# A minibinder against an Acinetobacter SMI1/KNR4 family protein

The starting design is a 65-residue minibinder that lays a strand along a strand of its target, an SMI1/KNR4 family protein from Acinetobacter, and rests a helix on the neighbouring helices. Every structure and outcome here is computed, and none comes from measurement.

Target: MDKYKIFNSAIVFVQSFNELNIAHEAYRGKEKDFSYFDSIKATKDIDPAWIFEEYSLKAESDLLPIGLGYSEHLTYFIDPSFKFYGGYDDYFCKIGDSVNSFFNNIFYEKNFIQL

Starting binder: RRRFIEIEFSGSKTNAEAALDFFAQMMISSGRPSDDSLLERVREVKSKSLADVRRFLRDLFRRYG

Binder E6 and E8 form backbone hydrogen bonds with target A23 and N21, while binder I7 covers target L20 and I22. From the binder's first helix, F22, F23 and M26 meet a largely hydrophobic patch including target F17, F103 and F107. Each variant below edits the running best, initially this design.

## The helix face and the paired strand

Introduce F4Q and F22L, and what you get is a large predicted decline in binding. Binder F4, in the opening loop, lay against target K32, and F22 against target F17, V99 and F103. The variant cannot be placed reliably. Both edits remove aromatic surface, so either could be responsible.

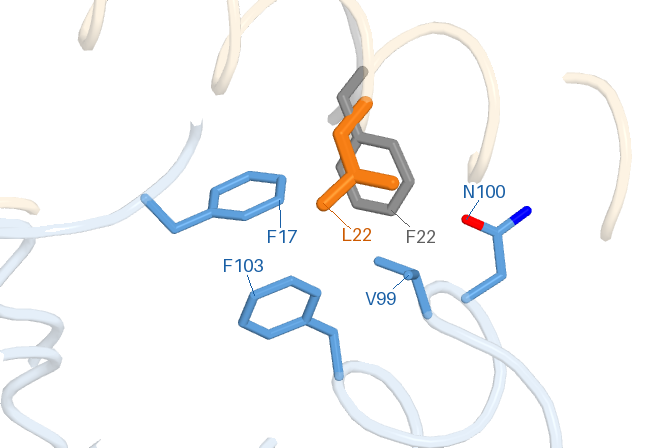
F22L beside target F17, V99, N100 and F103, with the old side chain gray, the new one orange and target residues blue. Throughout, dashed lines are the polar contacts of just the one model drawn; the discussion ignores those that don't recur across predictions.

Grafting I7L onto the running best greatly loosens its predicted grip. Binder I7 covered target L20 and I22, but with leucine no dependable pose emerges. Isoleucine branches next to the backbone and favors strands, which may matter here.

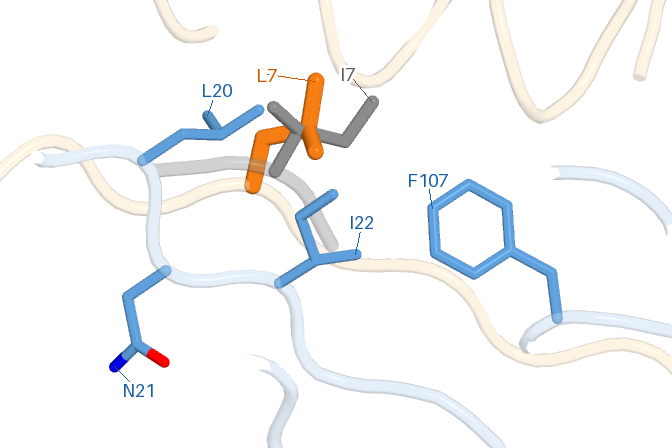
I7L with target L20, N21, I22 and F107.

M26F vs. the running best: stronger in prediction. The binder's methionine touched target F103, N104 and F107. Phenylalanine keeps these and reaches N100 and Y108, suggesting that a broad ring fills this aromatic patch better. M26F is carried forward.

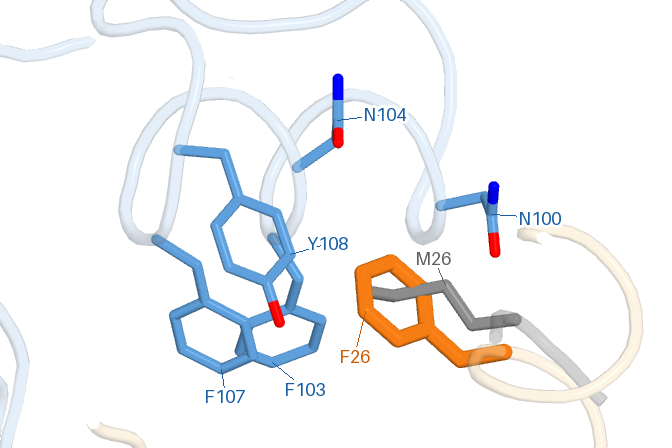
M26F with target N100, F103, N104, F107 and Y108.

The interface after F26N is plausibly much less stable, with no trustworthy pose computed. A small polar amide probably cannot replace the ring's cover of target F103, F107 and Y108.

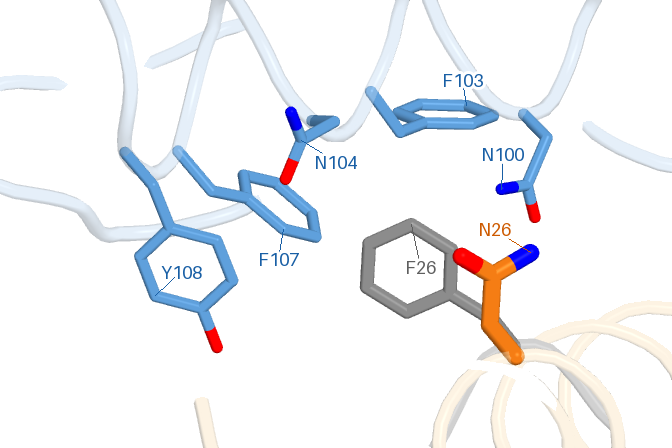
F26N, laid onto the earlier design's pose, with target N100, F103, N104, F107 and Y108.

## The strand's flanks and the third helix

A change is made to the binder: K13F. The predicted outcome is an improvement. The lysine, in the loop after the strand, had no lasting target contact. Phenylalanine lies against target L20, and its backbone hydrogen-bonds to target E19. Binder S12 also bonds to E19 as G11 lets go, and binder E6 gains a salt bridge to target K32. The ring may anchor the loop on a hydrophobic spot. K13F joins the running best.

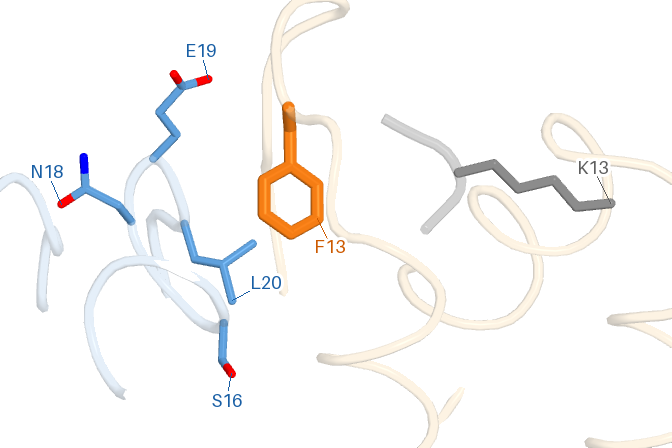
K13F, with the old binder laid onto the new pose, beside target S16, N18, E19 and L20.

Introduce I5M and E6L, and predicted binding declines. Binder I5 touched target H24, F107 and Y108, while E6 paired with target A23 and bridged to K32. Now the pose shifts: M5 takes over the A23 backbone bond, L6 meets target L20, and the salt bridge is gone. The strand appears to slip out of register, though neither edit is tested alone.

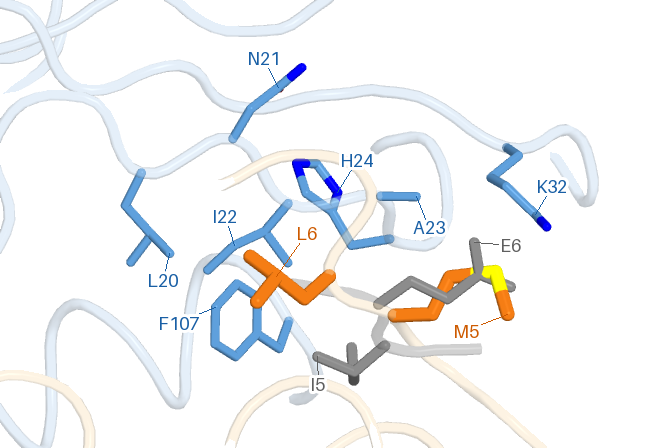
I5M and E6L with target L20, N21, I22, A23, H24, K32 and F107.

Grafting V53I onto the running best loosens its modelled grip. Neither residue, on the binder's third helix, steadily touches the target, and binder F13 even gains contact with target E19. The contacts do not explain the loss.

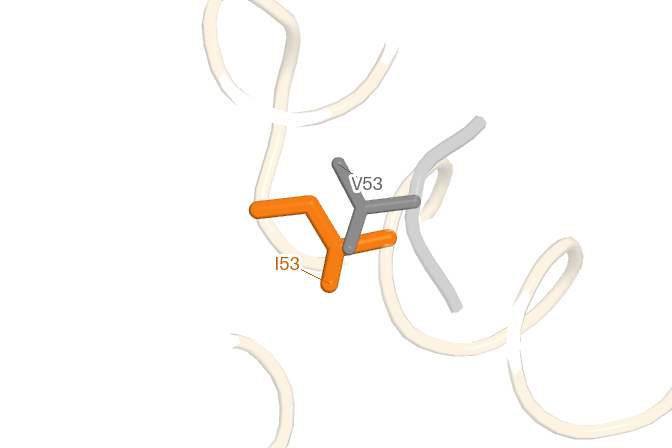
V53I, with no target residue close enough to draw.

I5L with I7L vs. the running best: predicted weaker. Binder position 5 trades target Y108 for I22, and position 7 moves from target I22 to L20. A pose survives, unlike with I7L alone in the starting design, but both results are consistent with a preference for isoleucine at 7.

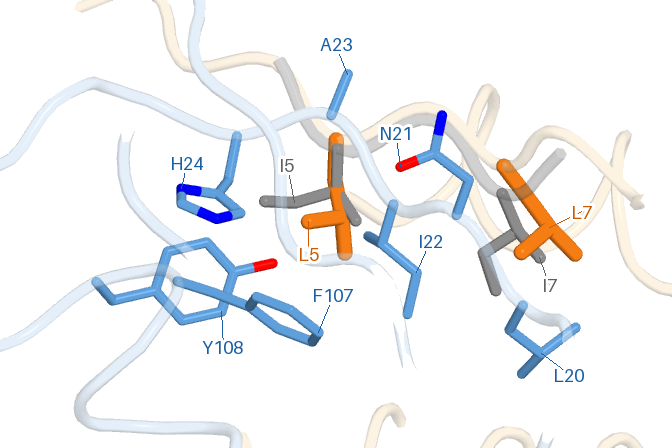
I5L and I7L with target L20, N21, I22, A23, H24, F107 and Y108.

The interface after E8I and F61L is plausibly far less stable in the model. Binder I8 keeps the backbone bond to target N21 and adds contact with target F34. On the third helix, L61 loses the phenylalanine's faint touch on target F107 and Y108. Binder I5, I7 and F9 lose target H24, I22 and L20 respectively, so the strand seems less well seated, through either edit or both.

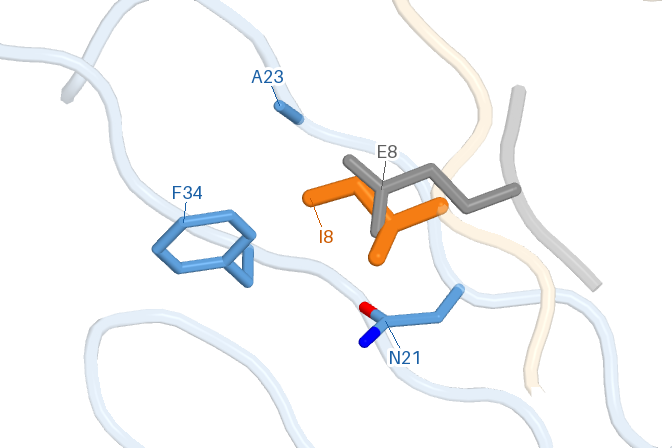
E8I with target N21, A23 and F34.

A change is made to the binder: Y64F. Predicted binding is essentially unchanged. Neither ring at this third-helix position holds a target contact, so the hydroxyl seems dispensable. The running best keeps tyrosine.

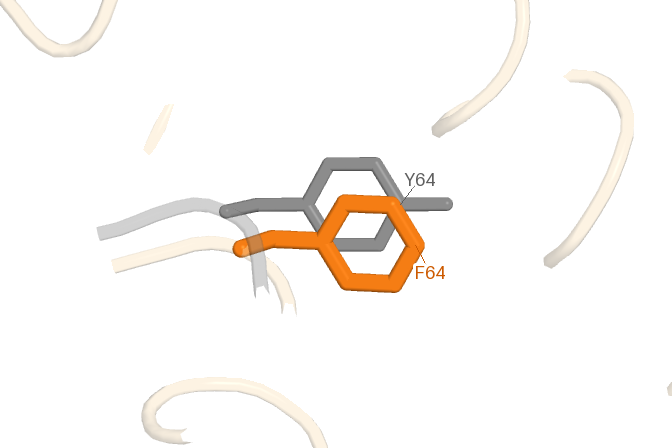
Y64F, with no target residue near enough to show.

## The first helix and the loops

Introduce F22M, and what you get is a steep predicted decline. Binder F22 sat among target F17, V99, N100 and F103, and methionine yields no reliable pose. This single edit suggests that the site needs a flat, rigid ring, which also fits the earlier variant containing F22L.

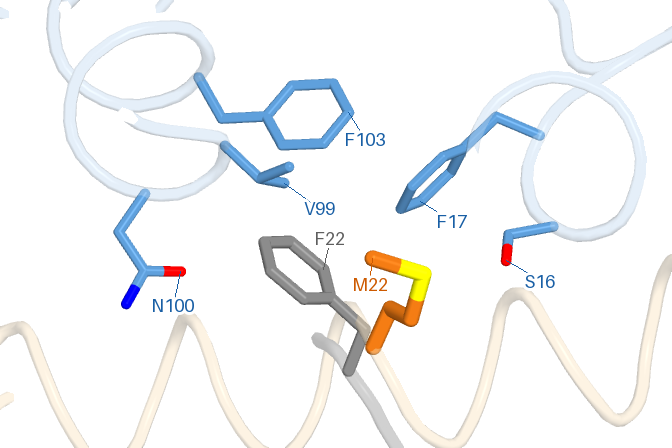
F22M with target S16, F17, V99, N100 and F103.

Grafting A19S onto the running best leaves its predicted grip about the same. The binder's first-helix alanine only grazed target S16 and L20. Serine hydrogen-bonds to the S16 backbone, but binder F13 loses its bond to target E19, perhaps an even trade. Alanine stays.

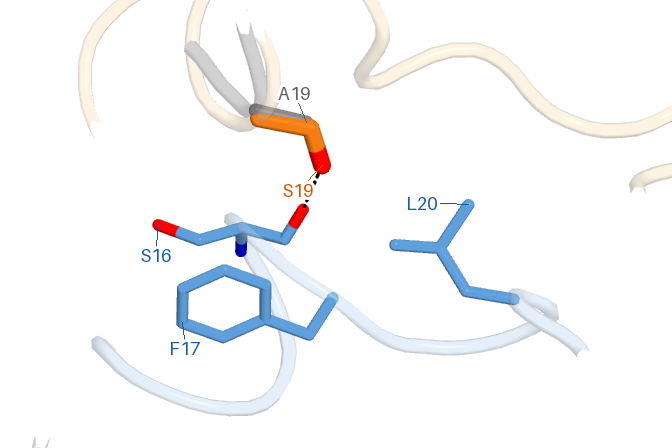
A19S with target S16, F17 and L20.

A19Q vs. the running best: far weaker in prediction. Glutamine also bonds to the target S16 backbone and presses against L20. However, binder I5 loses target H24, and the salt bridge from binder E6 to target K32 breaks. Since serine is tolerated, the longer side chain may crowd this spot and displace the strand.

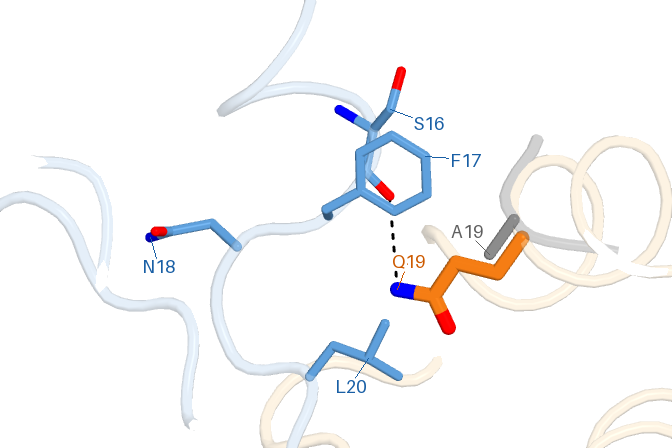
A19Q with target S16, F17, N18 and L20.

The modelled interface after F4L is plausibly as stable as before. Binder F4 rested on target H24, E25 and K32, whereas leucine merely brushes A23, H24 and E25. This polar edge seems to gain little from a ring. The edit is not kept.

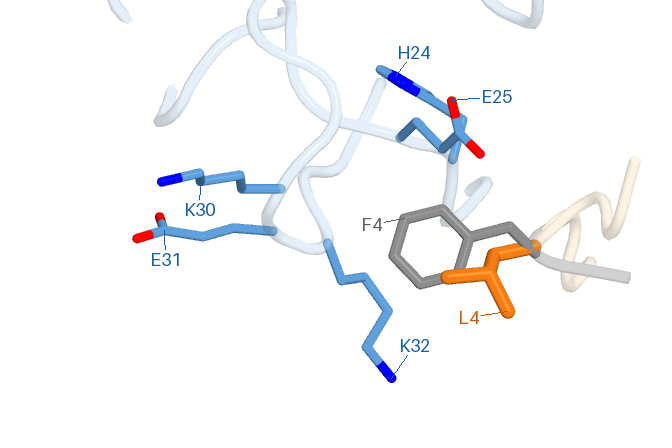
F4L with target H24, E25, K30, E31 and K32.

A change is made to the binder: E8A with F26Y. The predicted outcome is a large decline. Binder A8 retains the backbone bond to target N21 but loses the side-chain contact. Binder Y26 hydrogen-bonds to target N104 in place of the phenylalanine's broad packing. The hydroxyl may pull the ring off its patch, although E8A could also contribute.

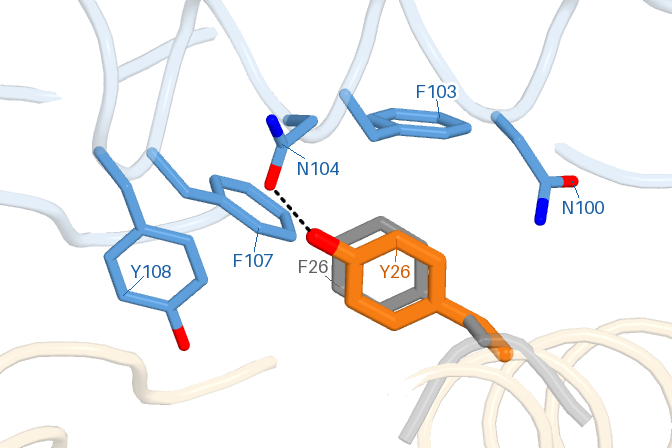
F26Y with target N100, F103, N104, F107 and Y108.

Introduce R3A and N15S, and predicted binding improves. Binder position 3 has no steady target contact before or after. In the loop preceding the first helix, binder S15 keeps the asparagine's hydrogen bond to the target Q15 backbone and now leans on S16 instead of Q15. The shorter side chain may fit more neatly, but the credit cannot be divided. Both edits are kept.

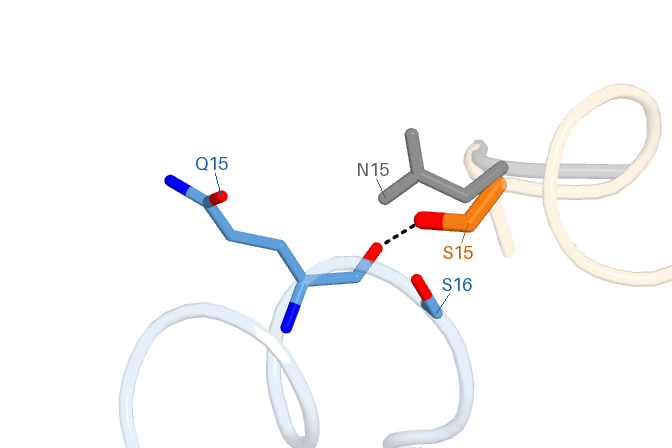
N15S with target Q15 and S16.

## What the target wants

The best design overall carries R3A, K13F, N15S and M26F. It has a confidently modelled interface and is predicted to bind far better than the start.

Final binder: RRAFIEIEFSGSFTSAEAALDFFAQFMISSGRPSDDSLLERVREVKSKSLADVRRFLRDLFRRYG

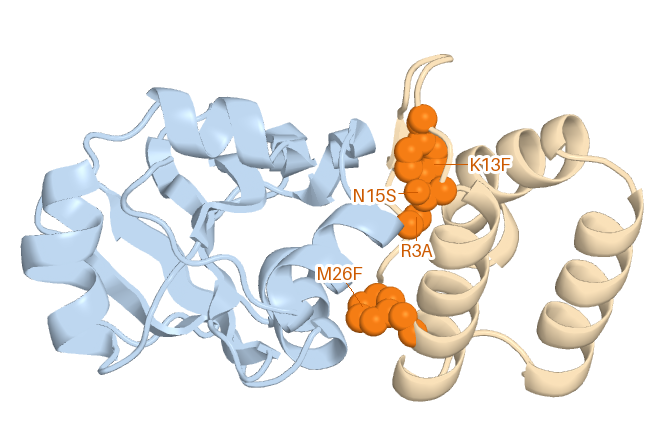
The final complex, with the target pale blue, the binder pale orange and side chains that differ from the start as orange spheres.

The predictions favor phenylalanine at binder positions 22 and 26, flanking F23, over the target patch around F17, F103 and F107. They favor a strand held in register with target N21 and A23, with binder I5 and I7 supplying hydrophobic contact, E6 bridging to target K32, and E8 against target N21. In the following loop, they favor phenylalanine at 13 against target L20 and accommodate serine at 15 beside target S16.

Binder position 19 does best small, while 4 accepts leucine and 64 phenylalanine. The predictions argue against non-aromatic residues at 22, polar groups at 26, leucine at 7, glutamine at 19 and isoleucine at 53. A new hydrogen bond is no assurance of better predicted binding when existing packing is lost.